Substitutions in a minibinder against a Parabacteroides DUF4878 protein

The target was a DUF4878 domain-containing protein from Parabacteroides.

Target sequence: MKLTKQTFVFSLLILLLASCSGNNNTPEAVALSFTKDIYTANFDKTKKVCTEEAKKVMDMFPAMMETYIPIMKKSNPKIEIKKCDIDESGTEATVTLNVINGLNMMKGKINTDPDPQTATVYLQKEEDKWLVSRFK

Starting binder: SKIVVRDKDGEEYEVDKDVLLDLLDVIDRKTKSPAVKEIIRKIRERVKKAPKRIDANEKNAERQAATVIAKRAQQIAAQ

Co-folded model of the target and the binder:
Amino acid sequence: MKLTKQTFVFSLLILLLASCSGNNNTPEAVALSFTKDIYTANFDKTKKVCTEEAKKVMDMFPAMMETYIPIMKKSNPKIEIKKCDIDESGTEATVTLNVINGLNMMKGKINTDPDPQTATVYLQKEEDKWLVSRFK
Amino acid sequence: SKIVVRDKDGEEYEVDKDVLLDLLDVIDRKTKSPAVKEIIRKIRERVKKAPKRIDANEKNAERQAATVIAKRAQQIAAQ
Repeated sequence: MKLTKQTFVFSLLILLLASCSGNNNTPEAVALSFTKDIYTANFDKTKKVCTEEAKKVMDMFPAMMETYIPIMKKSNPKIEIKKCDIDESGTEATVTLNVINGLNMMKGKINTDPDPQTATVYLQKEEDKWLVSRFK
Repeated sequence: SKIVVRDKDGEEYEVDKDVLLDLLDVIDRKTKSPAVKEIIRKIRERVKKAPKRIDANEKNAERQAATVIAKRAQQIAAQ
């Protein structure tokens, strides 16, 4: 194991490069964008950051969520990263997010509870891109 | 009657079978995607054969779809 100053500096440099690009290719940035698009009913936009299998799931959402689309589009949800775990190989990630003022999927109305809802996004790296493979 | 859908992580979603079947029909009717229609057909077939439990152990898209649909069916039943 070699956790040295060089490893720390290299990790810091990677973070800086991601910041300079603006649209970060990180599991956090992808999960944030994906979750925001879900909760604002921009389901077609979500497919740009999905694996081929997850795109099939997203294709169901316009029909499945039809009655809630108007309220979702008028909502102003705030999405916050709660946790990000990346596996040892650096190829799979799990991001947990808080959803504030978003549709409560269990109640069918905008969540007014003091506790935010939790969303979980699972990602995998394909050709140096982080893609959503599933979510719940 | 109730059915349990179990996701890839072992989390279970107990849902009313009739509500689940109705939602599957809504999605099938409204989607234009042949791939989605095939996924819905497979899930419907398993729901009708299962006396009380479905493990979503099929291919990734089918498993994800069964989980997402089961969660939506719970929302409908709660309204």

All structures and binding effects described here were predicted by computer, and none was measured.

Step 1. A65->L, in the binder's third helix, was predicted to diminish binding sharply. The alanine had rested against target M60, whereas the leucine variant could not be placed on the target with confidence. The likely reason was a space too tight for a larger side chain. The starting design remained the running best.

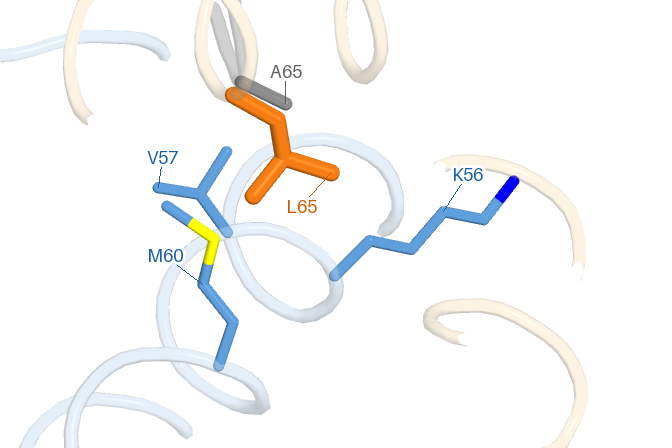
A65->L beside target K56, V57 and M60, with the old side chain in gray, the new one in orange and target residues in blue. The close-ups each come from a single predicted structure, whose polar contacts are dashed; the text follows the consensus of the predictions, so the two can differ.

Step 2. I40->V, in the second helix, left the score essentially level. Isoleucine had only grazed target M60, and the shorter valine made no consistent contact. That marginal touch apparently contributed little, and the substitution was not kept.

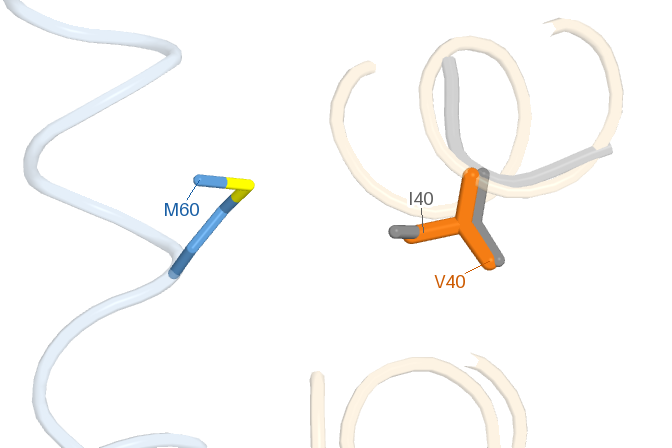
I40->V next to target M60.

Step 3. Y13->L, in the second strand, was expected to hurt badly. The tyrosine had merely brushed target K136, yet with leucine no reliable complex emerged. So faint a contact did not explain the loss, though the ring may have supported the binder's own fold. Y13 stayed.

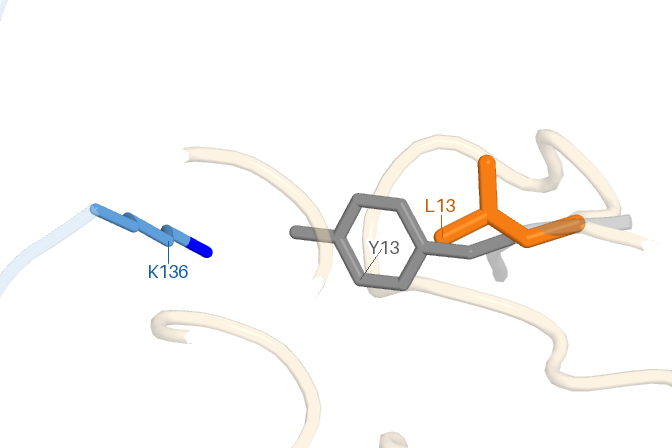
Y13->L near target K136, with the variant overlaid on the earlier pose.

Step 4. N60->E, in the loop before the third helix, made no appreciable difference to predicted binding. Asparagine had leaned on target E53, while glutamate only skimmed target R134 and formed no salt bridge. Binder Q64 also lost its hydrogen bond to the backbone of target S133, which suggested that this bond was dispensable. The running best was unchanged.

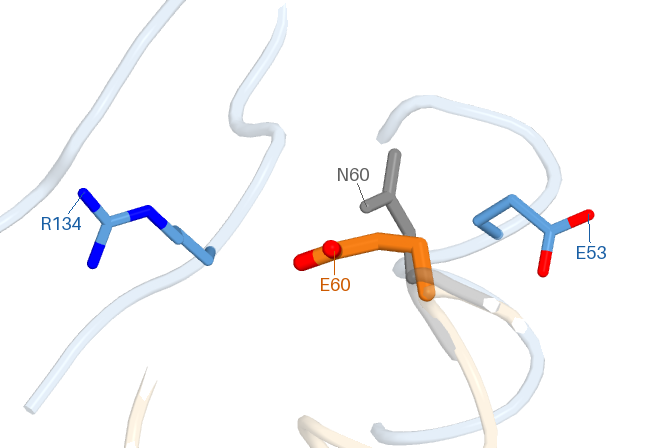
N60->E with target E53 and R134.

Step 5. L23->F in the first helix and V36->F in the second gave a design far inferior by the score. L23 had lightly touched target M64, and V36 had sat against target D59 and M60. With both rings present, the binding mode became uncertain. Crowding was a plausible cause, but either substitution could have been responsible, and both were dropped.

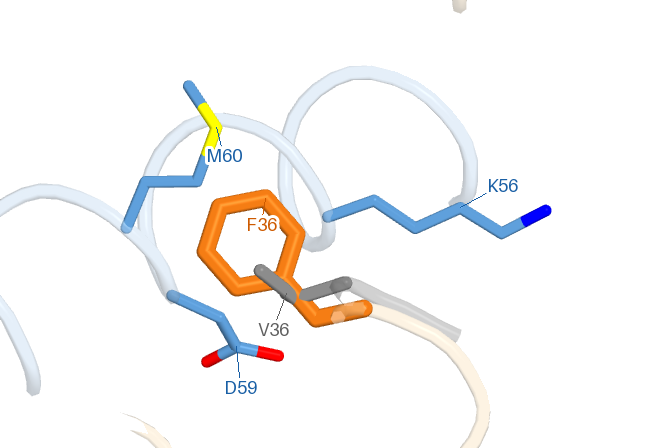
V36->F near target K56, D59 and M60, with the variant superposed on the earlier pose.

Step 6. V68->I and R72->E, both in the third helix, were together predicted to diminish binding severely. V68 had nestled against target F61 and M64, and R72 had lain along target M64 and Y68. The variant had no dependable placement. Isoleucine may have overfilled its space, or glutamate may have put a negative charge on a greasy surface without arginine's long aliphatic stem. Neither was kept.

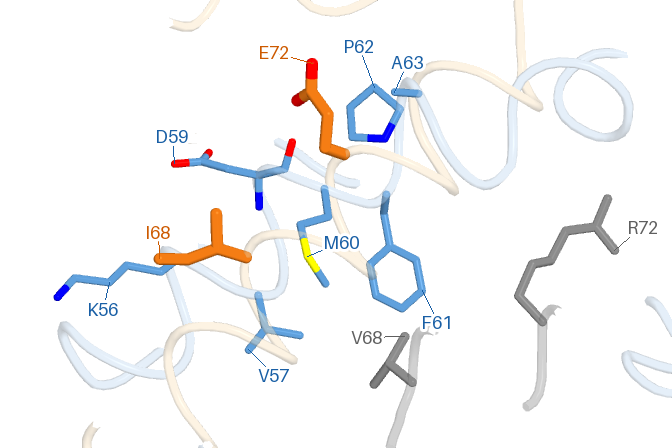
R72->E and V68->I overlaid on the earlier pose, with target K56, V57 and D59 through A63.

Step 7. R72->F, alone in the third helix, was predicted to boost binding. Phenylalanine kept arginine's contacts with target M64 and Y68 and also reached target M65 and M105. Elsewhere, binder V68 gained contact with target M60, while binder I39 lost touch with target K56. Methionine and tyrosine pack well around aromatic rings, so this patch probably suited a ring better than a charged group. This became the running best.

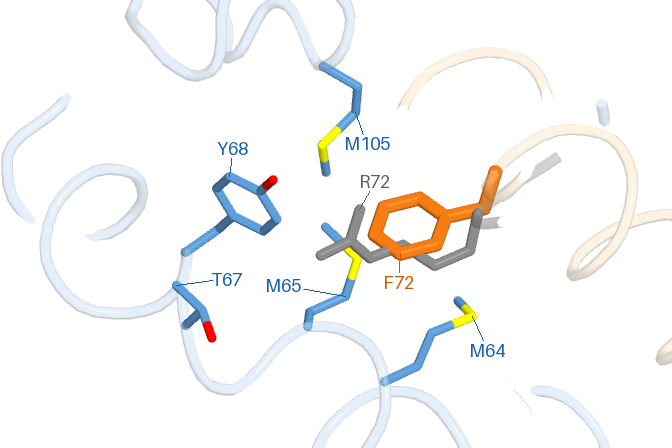
R72->F among target M64, M65, T67, Y68 and M105.

Step 8. The pair I27->L and A78->L, in the first and third helices, was expected to hurt considerably. L27 retained isoleucine's contact with target M64 and added target A63, but L78 only grazed target M106, where alanine had fitted closely. Binder I39 regained target K56, while binder K30 lost its packing against target E66 and binder F72 lost target M105. The pair seemed to unsettle the fit around it and was discarded.

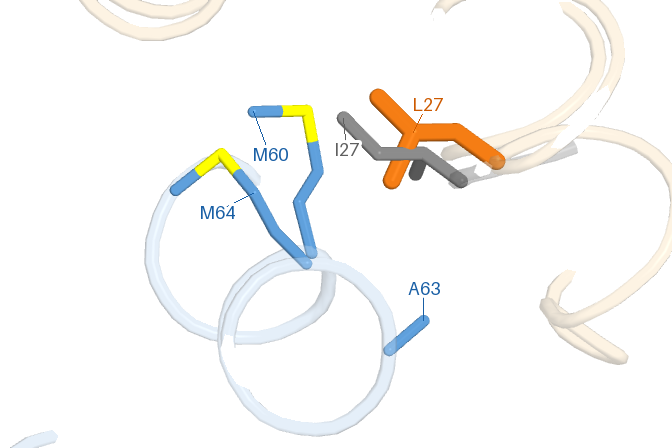
I27->L beside target M60, A63 and M64.

Step 9. With K71->W in the third helix, predicted binding fell steeply. Lysine had made only glancing contact with target K136, and the tryptophan variant yielded no trustworthy complex. Although hydrophobic target residues lay nearby, the rigid indole may have been too large to fit among them. K71 was retained.

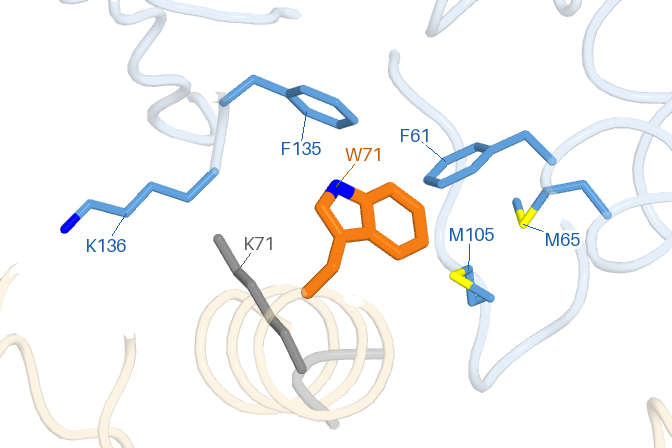
K71->W with target F61, M65, M105, F135 and K136.

Step 10. E11->I in the second strand, combined with K59->I in the loop before the third helix, was inferior by the score. E11 had formed a salt bridge with target K136, which isoleucine scarcely reached. Position 59 lost its faint contact with target E53, and binder V68 lost target M60. The missing salt bridge was a reasonable suspect, though the substitutions were not tested separately. Both charged residues stayed.

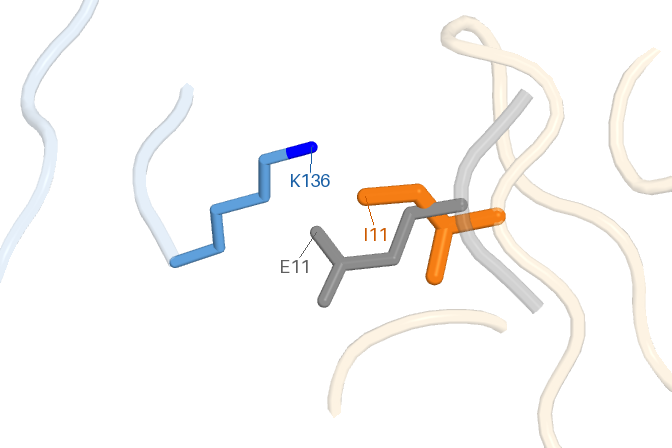
E11->I next to target K136.

Step 11. Q79->L, at the binder's C terminus, was expected to do substantial harm. In the running best, glutamine hydrogen-bonded to the backbone of target M105 and lay against target M106. The leucine variant could not be positioned reliably. Since a leucine side chain cannot form hydrogen bonds, the amide may have been anchoring this end of the binder. Q79 was kept.

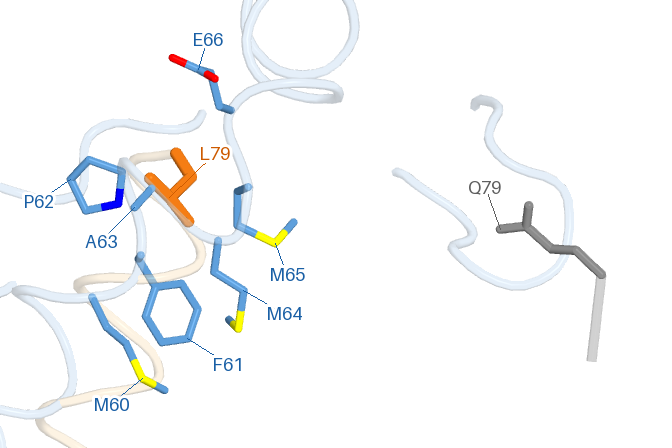
Q79->L with target M60 through E66, the variant superposed on the earlier pose.

Step 12. V26->K in the first helix and I40->V in the second were expected to help. V26 had made no lasting contact, but the longer lysine hydrogen-bonded to target T67. Position 40 stayed clear of the target, and binder Q79 regained the hydrogen bond to target Y68 it had made at the start. Because I40->V alone had been neutral in step 2, the lysine was the likelier contributor. Both entered the running best.

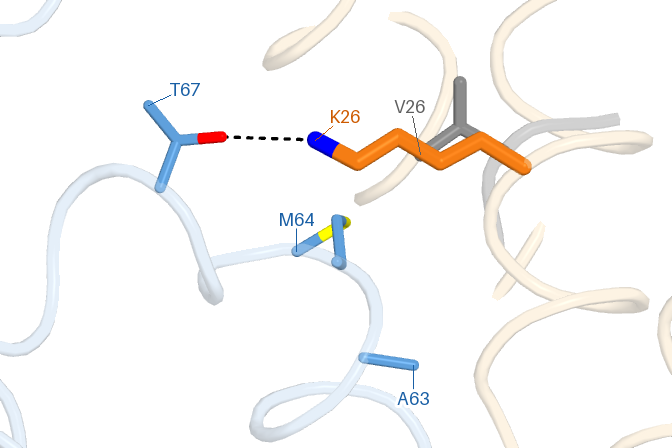
V26->K near target A63, M64 and T67.

Step 13. I27->M with K30->L, both in the first helix, scored far below the running best. I27 had pressed against target M64, while K30 had lain across target A63 and E66 and formed a salt bridge with the latter. No confident arrangement was found for the variant. Leucine could not supply that charge pairing, although the more flexible methionine may also have mattered. Neither was carried forward.

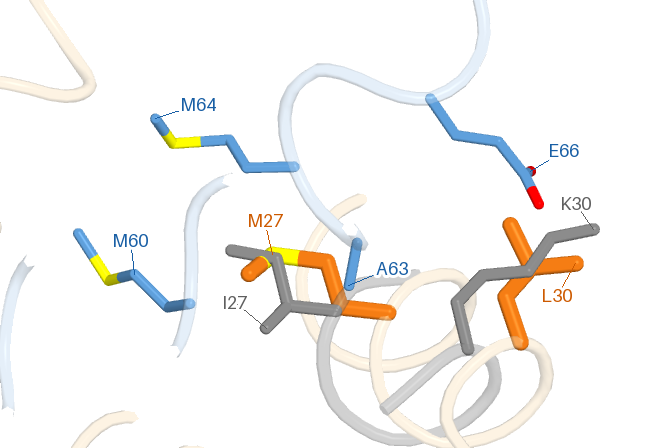
I27->M and K30->L overlaid on the earlier pose, with target M60, A63, M64 and E66.

Step 14. K8->E, in the loop between the strands, was predicted to diminish binding. Lysine had lain against target R134 despite their like charges, and glutamate kept that contact while adding a salt bridge. However, binder Q79 lost both its hydrogen bond to the target M105 backbone and its contact with target M106. The local gain may have come at the cost of a poorer fit elsewhere, so K8 stayed.

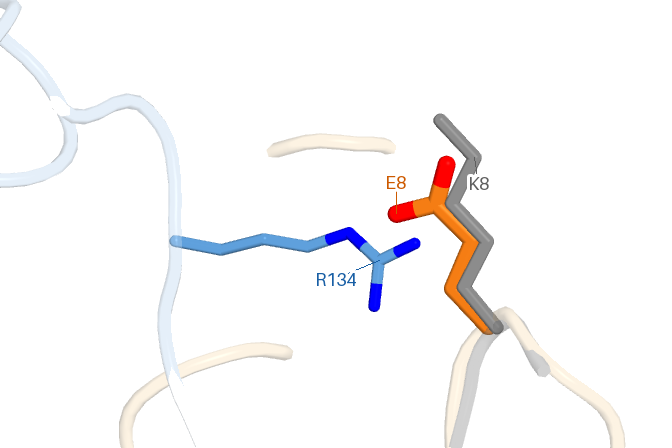
K8->E beside target R134.

Step 15. E58->I, in the loop before the third helix, was expected to hurt. Neither side chain engaged the target consistently, so the contacts offered no explanation. Isoleucine may simply have suited this loop less well than a charged residue. The running best stood.

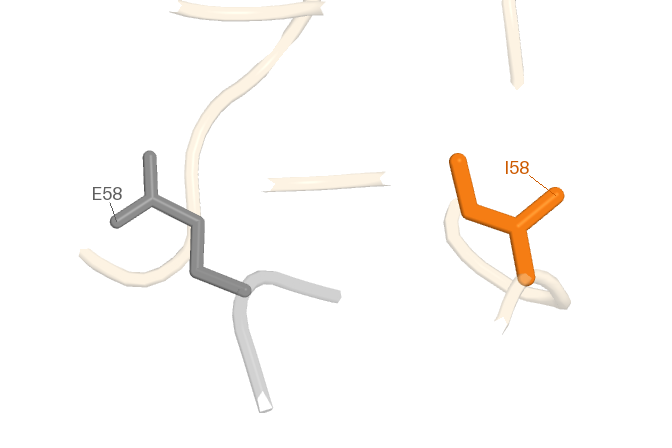
E58->I with the old binder overlaid on the new pose and no target residue close enough to draw.

Step 16. Q64->I and T67->A, both in the third helix, produced a design superior by the score. Glutamine had touched target V57 and hydrogen-bonded to the backbone of target S133. Isoleucine gave up that bond and settled against target V57 and R134. Position 67 had no stable contact either way. Better nonpolar packing and alanine's preference for helices were both plausible reasons, so the credit stayed with the pair, which joined the running best.

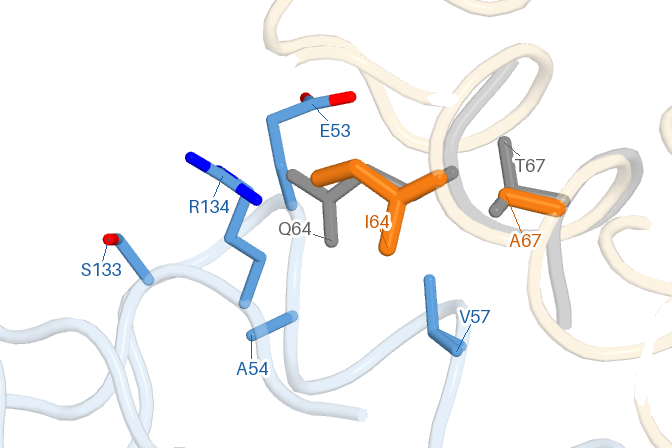
Q64->I and T67->A with target E53, A54, V57, S133 and R134.

Step 17. R63->D, early in the third helix, was predicted to boost binding. Neither residue made a steady target contact, but binder V68 now reached target F135. The effect was presumably indirect: aspartate is often favorable near a helix's N terminus, and the helix may have seated a little differently. The substitution was carried forward.

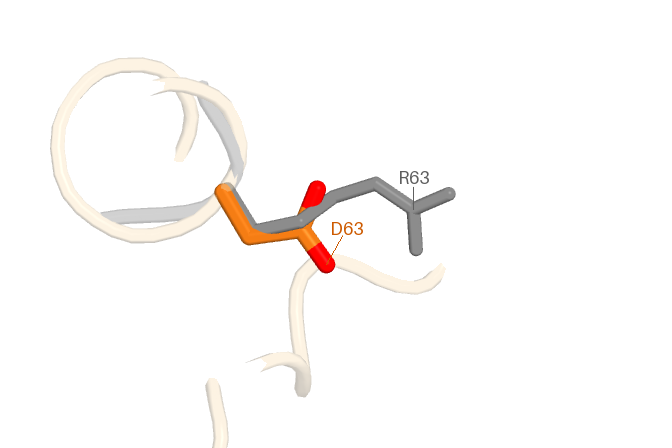
R63->D, with no target residue close enough to draw.

Step 18. K30->R, in the first helix, was expected neither to help nor to hurt. Arginine preserved the packing against target A63 and E66 and the salt bridge to E66, and it added a hydrogen bond to the A63 backbone. Either long, positive side chain apparently sufficed, and lysine was kept.

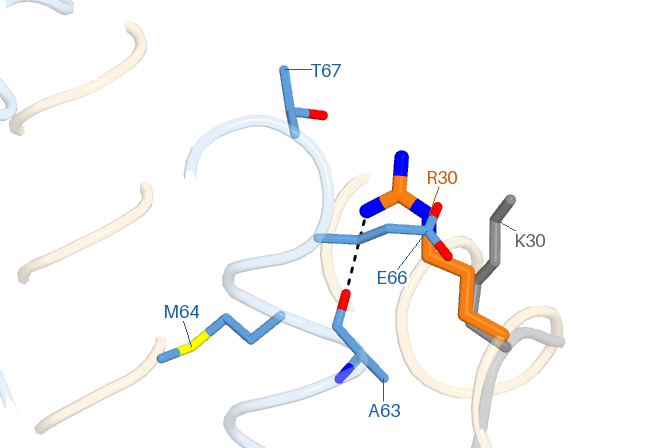
K30->R with target A63, M64, E66 and T67.

Step 19. N60->G, in the loop before the third helix, scored about the same as the running best. Asparagine by now only brushed target E53, as did glycine. Together with step 4, this suggested that the side chain here mattered little. N60 stayed.

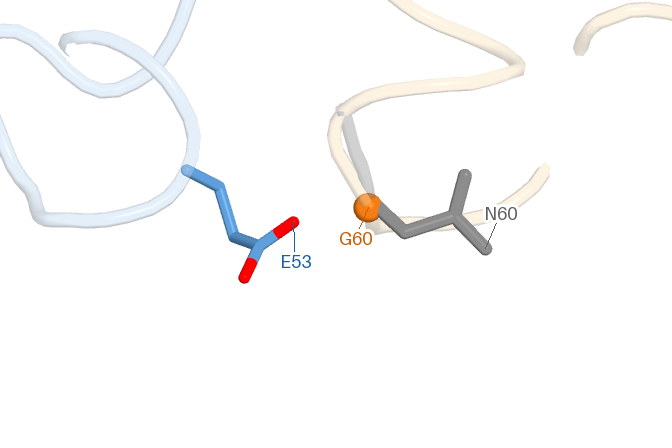
N60->G next to target E53.

The overall best was the design from step 17, carrying V26->K, I40->V, R63->D, Q64->I, T67->A and R72->F. It was far superior to the start by the score, and its interface was predicted with confidence.

Final binder: SKIVVRDKDGEEYEVDKDVLLDLLDKIDRKTKSPAVKEIVRKIRERVKKAPKRIDANEKNAEDIAAAVIAKFAQQIAAQ

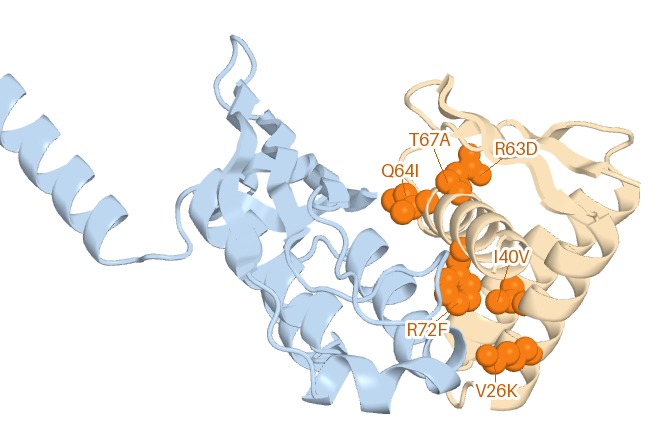
The whole final complex, with the target in pale blue, the binder in pale orange and side chains that differ from the start as orange spheres.

The predictions favored a closely fitted nonpolar face on the binder's third helix. Its clearest preference was an aromatic ring at position 72, against target M64, M65, Y68 and M105. Small A65 and medium-sized V68 and I69 covered target M60, with V68 also reaching target F61 and F135. I64, introduced alongside A67, met target V57 and R134. Binder I27 and V36 completed the cover of target M64 and M60, and binder Q75 and I76 lay against target M105.

Around that core, the favored designs kept polar partners. Acidic binder residues D7, D9 and E11 paired with target K136, and D9 also engaged target R134 and Y122. Lysine or arginine at binder position 30 faced target E66, binder K59 paired with target E92, and binder Q79 hydrogen-bonded to target Y68 and the M105 backbone. Lysine at position 26 was probably useful, although its bond to target T67 was not among the final model's contacts. Aspartate was preferred to arginine at binder position 63, while positions 40 and 60 tolerated the changes tried.

The predictions argued against extra bulk at binder positions 65 and 71, leucine in place of Y13 or Q79, isoleucine in place of E58, and glutamate at position 8 despite its new salt bridge. Paired substitutions that enlarged L23 and V36, altered I27 and A78, combined I68 with E72, or removed the charge of E11 or K30 were also disfavored, though the blame within each pair remained unresolved.